How does an antibody grip a surface where exposed hydrophobic side chains, bare backbone and charges of both signs lie close together? Covering the nonpolar parts is generally rewarding, but every polar group that loses its water needs a new partner. This is the problem posed by a largely helical site on an acetylserotonin O-methyltransferase dimerisation domain-containing protein from Chloroflexota. The binder is an antibody Fv. All structures and binding outcomes described here come from computation, and none has been measured.

The target sequence, possibly one domain of the protein: MSTNNGNNCHPQKDIDLDLLIFIERYATNLLKWDILTFFGHHPNNQQTAQDIALEIGRSYRAIRPELGDLAMLGILNKFDNHNQPKYQLTSNPALRSLTLKFSRGKPSVSSLQDRAFIS

The starting Fv: VH: EVQLVESGGGLVQPGRSLRLSCTTSGFTLSSYAMSWFRQAPGKGLEWVGFIRTKGSGGTAEYAAFVKGRFTISRDDSRSIAYLQMTSLKPEDTAVYYCSRPGENGDRFGYWGQGTLVTVSS VL: DILMTQTPLSLSVTPGQPASISCKSSQSLLLSDGDSLLYWYLQKPGQSPQLLIYELDVRASGVPERFSGSGSGTDFTLKIRRVEAEDVGVYYCMQSLQDQPTFGQGTKVEIK

Modelled complex:
Amino acid sequence: MSTNNGNNCHPQKDIDLDLLIFIERYATNLLKWDILTFFGHHPNNQQTAQDIALEIGRSYRAIRPELGDLAMLGILNKFDNHNQPKYQLTSNPALRSLTLKFSRGKPSVSSLQDRAFIS
Amino acid sequence: EVQLVESGGGLVQPGRSLRLSCTTSGFTLSSYAMSWFRQAPGKGLEWVGFIRTKGSGGTAEYAAFVKGRFTISRDDSRSIAYLQMTSLKPEDTAVYYCSRPGENGDRFGYWGQGTLVTVSS
Amino acid sequence: DILMTQTPLSLSVTPGQPASISCKSSQSLLLSDGDSLLYWYLQKPGQSPQLLIYELDVRASGVPERFSGSGSGTDFTLKIRRVEAEDVGVYYCMQSLQDQPTFGQGTKVEIK
Repeated sequence: MSTNNGNNCHPQKDIDLDLLIFIERYATNLLKWDILTFFGHHPNNQQTAQDIALEIGRSYRAIRPELGDLAMLGILNKFDNHNQPKYQLTSNPALRSLTLKFSRGKPSVSSLQDRAFIS
Repeated sequence: EVQLVESGGGLVQPGRSLRLSCTTSGFTLSSYAMSWFRQAPGKGLEWVGFIRTKGSGGTAEYAAFVKGRFTISRDDSRSIAYLQMTSLKPEDTAVYYCSRPGENGDRFGYWGQGTLVTVSS
Repeated sequence: DILMTQTPLSLSVTPGQPASISCKSSQSLLLSDGDSLLYWYLQKPGQSPQLLIYELDVRASGVPERFSGSGSGTDFTLKIRRVEAEDVGVYYCMQSLQDQPTFGQGTKVEIK
């Protein structure tokens, strides 16, 4: 199996408008995409930027402001912890459900929009 | 003690395949993203790619020059990361290193000693 | 890709004298919070790279105080206040702002 194809995808089929709005609001760059994917796989974890960075293969300095932005947008909760804030996925059930859906049903076919977004 | 040991290098003909192993110890591999680098003889360092933890989706990213020919994978139960190379070219001749993030979250804090891959007729 | 350019490519230094290595990036490495994702590595002869300075100017654990990093935006400098024999090797700057990190070409430091 392998579906790293530039071939057919499911973007036109069963378009989930709530998921599209979620992506447009929260997954606005590749770092936020990786952070939200992490929390979709660990919806109950409370983690520092450093802990998250080790797993997603990014610089913790690069993801720290993105974590802050996501907390200000309300998709993450931020907790004080000795100058190393911890972050956790919101308790909002609708946003939690969308985050889980995002992380598991991520756009598997690389759309041209996602590629233009990387640059 | 954190240790990374690359193996599987050697002489191969162009067009052939080779799999490199990064055997790790002194830490829990499943908790860390892992990177590969290379260094052609007498040249500088070049990032090859990395693989995220399975808890972060298990996906890999590659430098533009190697995407499509190389695959990075991990076997957390055996504490081994892999670099599968196919369609090897003479310009792939290099010492290959694996790397783990450092304790402070710096991206490439620990490095192995490297394994030499020579692609030549 | 962010291009990293180091100068000089080679230095020959008398022990006890200072050394300075320049690194320029083709794009700003500055984050919104004022930090820069610029790193310095040292590769001693026959060894793998080792982290020297991370995030522009923070010395990694065990790195002597004679090493210091500085810079702004696109222009960065590594300084060795008093070069010692153990400091020989190739020094690389690296950016980690993008998904794909890139290195400078390296600066070989030798003792006269």

Numbering runs sequentially along each chain instead of following an antibody scheme. Binder residues are marked VH or VL, and unmarked residues belong to the target.

In the starting model, VH meets the stretch from L54 to R58 with a mixture of packing and backbone hydrogen bonds, while VL sets acidic side chains against R58, R61 and R64. Each candidate is compared with the baseline, the best design up to that point.

The first candidate is VH G102F, in CDR-H3, where the glycine only grazes L54. It ranks better and becomes the baseline. The phenylalanine also makes little contact with L54, so direct packing does not explain the gain. Elsewhere, VH R52 gains a hydrogen bond to the I56 backbone and the framework residue VH E61 pairs with R58, while VL L31 loses contact with A62. The swap may act indirectly, by adjusting the loop or the seating of the Fv.

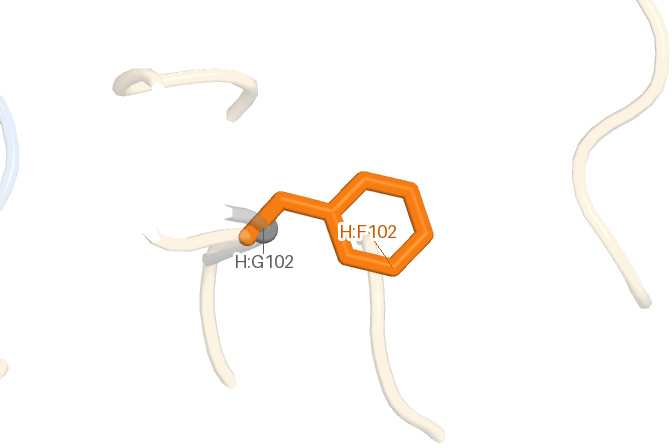
VH G102F, with no target residue near enough to draw; close-ups show the old side chain in gray, the new one in orange and target residues in blue. These views use one predicted model apiece and draw its polar contacts as dashes; only those that persist from model to model count as bonds in the text.

VH T53R alters a CDR-H2 threonine that lies against E55 and hydrogen bonds to both its side chain and its backbone. The calculation strongly disfavors the swap, and no reliable pose emerges. An arginine beside a glutamate looks attractive on charge alone, but it probably cannot reproduce the close fit of a short side chain bearing a hydroxyl.

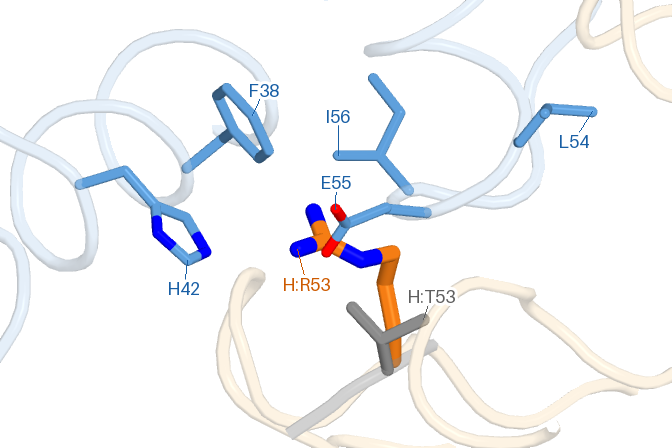
VH T53R overlaid on the baseline pose, with target F38, H42, L54, E55 and I56.

In VH S31R + S56G, the CDR-H1 serine brushes L54 and E55, and the CDR-H2 serine rests on I56. The pair is favored and carried forward. VH R31 remains peripheral, with no salt bridge, and VH G56 sits lightly against T37, F38, E55 and I56. Glycine might ease the turn of the loop, or arginine might add distant attraction to E55, but the contacts do not single out either swap.

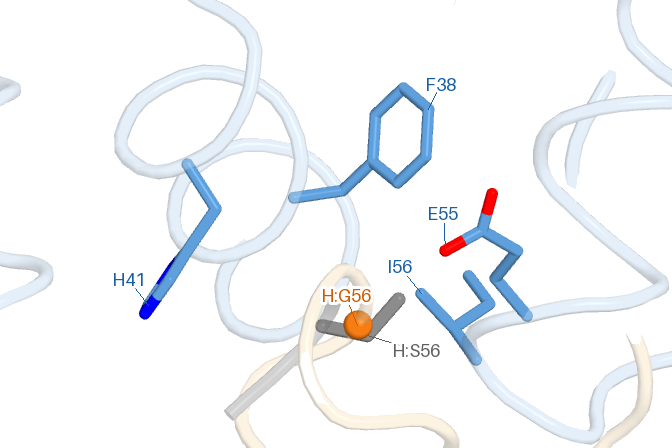
VH S56G with target F38, H41, E55 and I56.

VH G105S adds a small side chain to CDR-H3, at a glycine that skims Q50, A53, L54 and R58 through Y60. This candidate ranks far worse and cannot be placed with confidence. With so many neighbors, there may be no room even for serine, or the loop may need a backbone conformation that only glycine adopts easily.

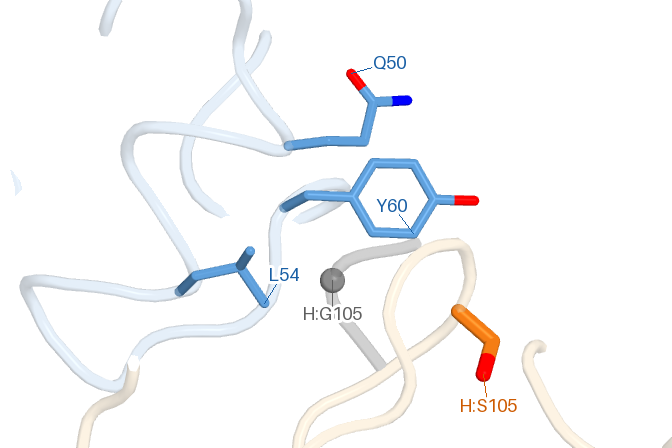
VH G105S overlaid on the baseline pose, with target Q50, L54 and Y60.

VH D106Y + R107W makes two CDR-H3 positions aromatic. The aspartate scarcely reaches Y60, while the arginine hydrogen bonds to the G57 backbone and lies against R58 despite their like charges. The result is strongly disfavored. VH Y106 packs on Y60 and VH W107 on G57, but the arginine's hydrogen bond disappears, as does one from VL E55 to Y60. The rings apparently fail to repay the polar contacts they displace, though their separate shares are unknown.

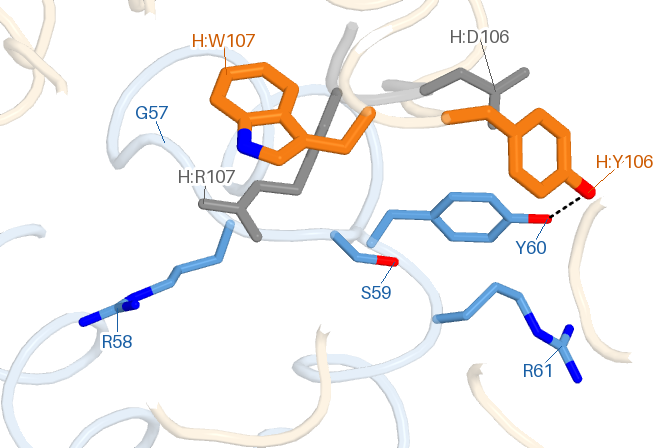
VH D106Y + R107W with target G57, R58, S59, Y60 and R61.

The next candidate combines VH F50L + VL E55Q. The phenylalanine, in CDR-H2, covers G57, and the glutamate, in CDR-L2, forms a salt bridge with R61 and a hydrogen bond with Y60. It ranks worse. Leucine hardly reaches G57, and glutamine keeps contact with R61 through a neutral hydrogen bond while letting go of Y60. Either loss could matter: a flat ring suits the exposed backbone of a glycine, and a carboxylate suits arginine.

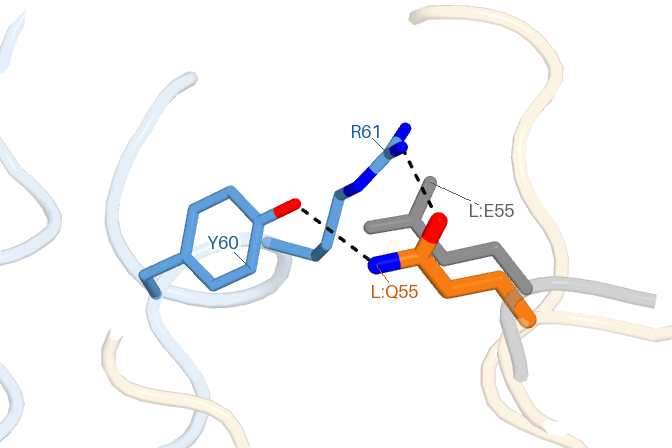
VL E55Q with target Y60 and R61.

VL E55Y changes that same glutamate, the partner of Y60 and R61, on its own. The calculation disfavors it. Tyrosine packs against both residues but makes neither polar bond, and the salt bridges from VL D33 to R61 and from VH E61 to R58 also lapse. Since this swap is isolated, it gives the clearest reason to infer that the position benefits more from a carboxylate than from aromatic surface.

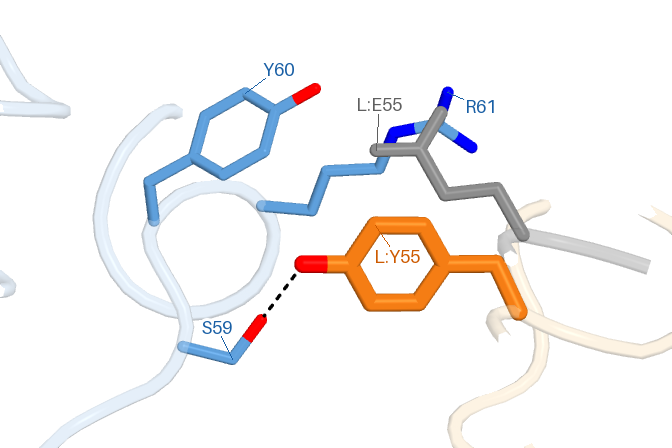
VL E55Y with target S59, Y60 and R61.

VH G57S + VL E55W pairs another replacement of the glutamate bound to Y60 and R61 with a swap at a CDR-H2 glycine that lightly touches T37 and H41. The candidate ranks far worse. The serine finds no lasting contact, and tryptophan, like tyrosine, lies on Y60 and R61 without the polar bonds. A new hydrogen bond from VH D106 to S59 does not compensate. The missing charge fits the earlier pattern, although losing the glycine may add to the cost.

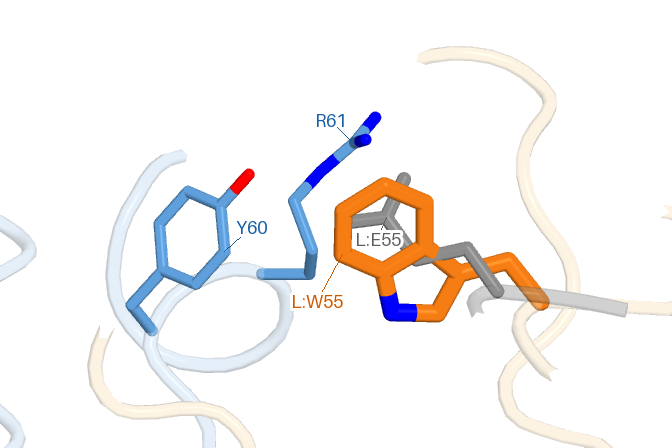
VL E55W with target Y60 and R61.

In VH R52F + VL S32T, the CDR-H2 arginine forms a salt bridge with D34, packs on I56 and hydrogen bonds to its backbone, all while sitting near the positive R58. The CDR-L1 serine just reaches P65. The pair is heavily disfavored, leaving no dependable model of the complex. Phenylalanine can supply neither of the arginine's polar bonds, which makes it the likelier cause, but the threonine cannot be cleared.

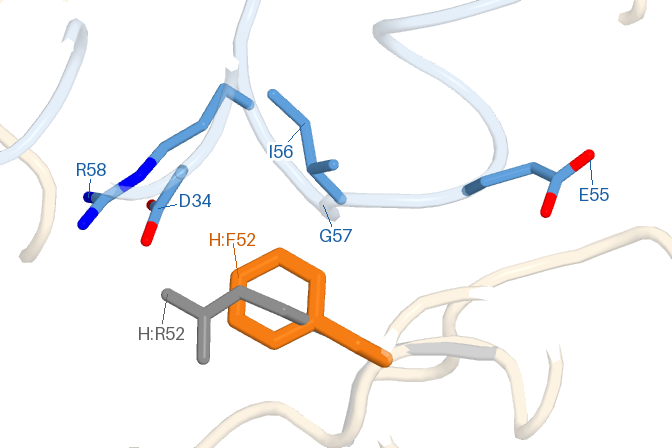
VH R52F overlaid on the baseline pose, with target D34, E55, I56, G57 and R58.

VH G56S + R107L restores serine at the glycine near T37, F38, E55 and I56, and replaces the arginine that contacts G57 and R58. It ranks worse. The serine hydrogen bonds to E55, but neighboring VH T53 loses one of its bonds to the E55 backbone. Leucine packs on R58 and S59 without bonding to G57, and VL D33 loses its salt bridge with R61. The new contacts seem to come at the expense of established ones, and removing a like charge is not enough to rescue the pair.

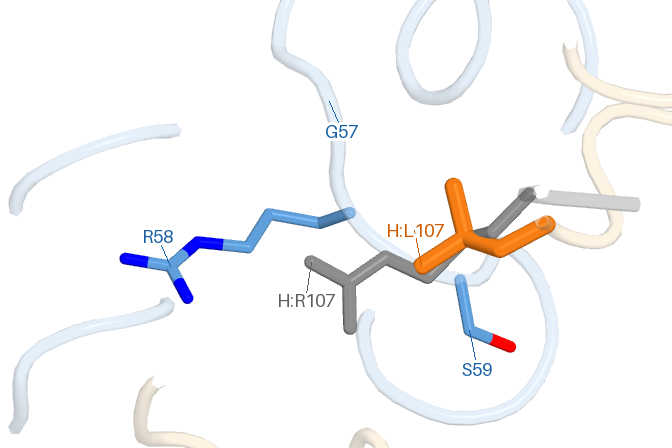
VH R107L with target G57, R58 and S59.

VL L31F + D35V changes two CDR-L1 residues that lie against R61, the aspartate also forming a salt bridge with it. This candidate is favored and becomes the baseline. The phenylalanine spreads across R61, A62 and P65, and valine keeps the packing on R61. Meanwhile, VH R107 gives up its hydrogen bond to G57 and its close approach to the charge of R58. Broader nonpolar coverage of the helix plausibly outweighs the lost salt bridge, especially as VL D33 and VL E55 still pair with R61. Neither swap is tested alone.

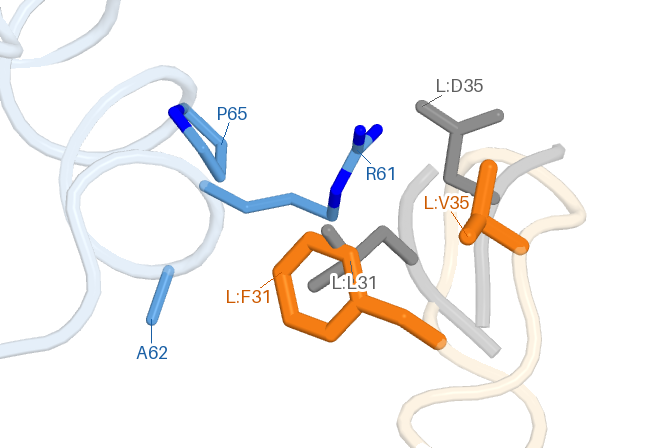
VL L31F + D35V with target R61, A62 and P65.

VH D106I replaces the aspartate at the fringe of Y60 with a branched hydrophobic residue. The ranking is essentially unchanged, and the baseline stays. Isoleucine makes equally little contact with Y60, suggesting that the charge here contributes little.

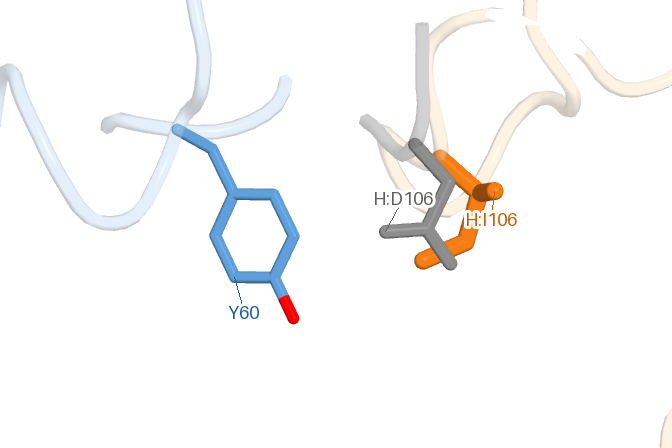
VH D106I with target Y60.

VH A33M + T53R enlarges two residues that form backbone-to-backbone hydrogen bonds, the CDR-H1 alanine with L54 and the threonine with E55. It ranks far worse, with no trustworthy pose. Long side chains may keep the backbones from meeting, but VH T53R already has this result alone, so little can be concluded about methionine.

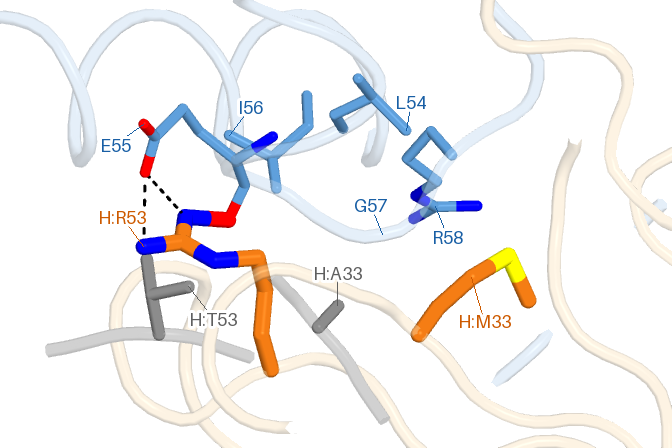
VH A33M + T53R with target L54, E55, I56, G57 and R58.

In VH R107K + VL D33F, the arginine now rests on R58 and S59, and the CDR-L1 aspartate packs against R61 and pairs with its charge. The calculation strongly disfavors the combination and settles on no convincing pose. With VL D35 already replaced, R61 may be unable to spare another acidic partner. Lysine also lacks arginine's flat guanidinium group, so either swap could be responsible.

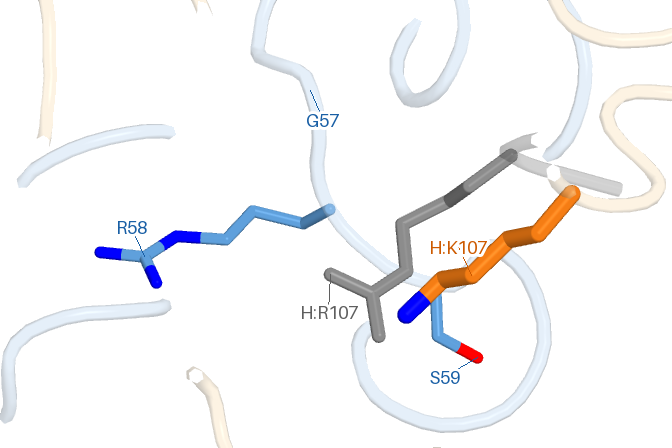
VH R107K overlaid on the baseline pose, with target G57, R58 and S59.

The best design overall carries VH S31R + S56G + G102F and VL L31F + D35V. It ranks far better than the starting Fv, and its interface is predicted with confidence.

Its sequence: VH: EVQLVESGGGLVQPGRSLRLSCTTSGFTLSRYAMSWFRQAPGKGLEWVGFIRTKGGGGTAEYAAFVKGRFTISRDDSRSIAYLQMTSLKPEDTAVYYCSRPFENGDRFGYWGQGTLVTVSS VL: DILMTQTPLSLSVTPGQPASISCKSSQSLLFSDGVSLLYWYLQKPGQSPQLLIYELDVRASGVPERFSGSGSGTDFTLKIRRVEAEDVGVYYCMQSLQDQPTFGQGTKVEIK

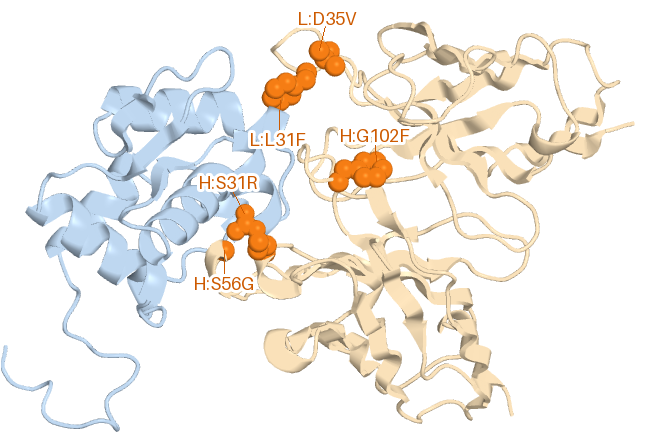
The final complex, with the target in pale blue, the binder in pale orange and side chains that differ from the start as orange spheres.

For this target, the predictions favor a close fit along L54 to G57. VH A33 and VH T53 pair with the backbone, VH Y32 and VH P101 cover L54, VH F50 covers G57, and VH R52 links D34 with I56. The small threonine at VH 53 and glycine at VH 105 have direct support from single swaps. Phenylalanine is favored at VH 102 for reasons the contacts leave open, and VH 106 accepts either aspartate or isoleucine. The case for arginine at VH 31, 52 and 107 and glycine at VH 56 and 57 rests on paired swaps.

Around R61, the predictions favor a division of labor: carboxylates at VL 55 and probably VL 33 meet the charge, while phenylalanine at VL 31 and valine at VL 35 together supply nonpolar cover. VH E61 and VL D99 provide acidic partners for R58. The moves to avoid are enlarging side chains where the backbones approach closely, and trading a well-placed polar bond at VL 55, or probably VH 52, for an aromatic ring.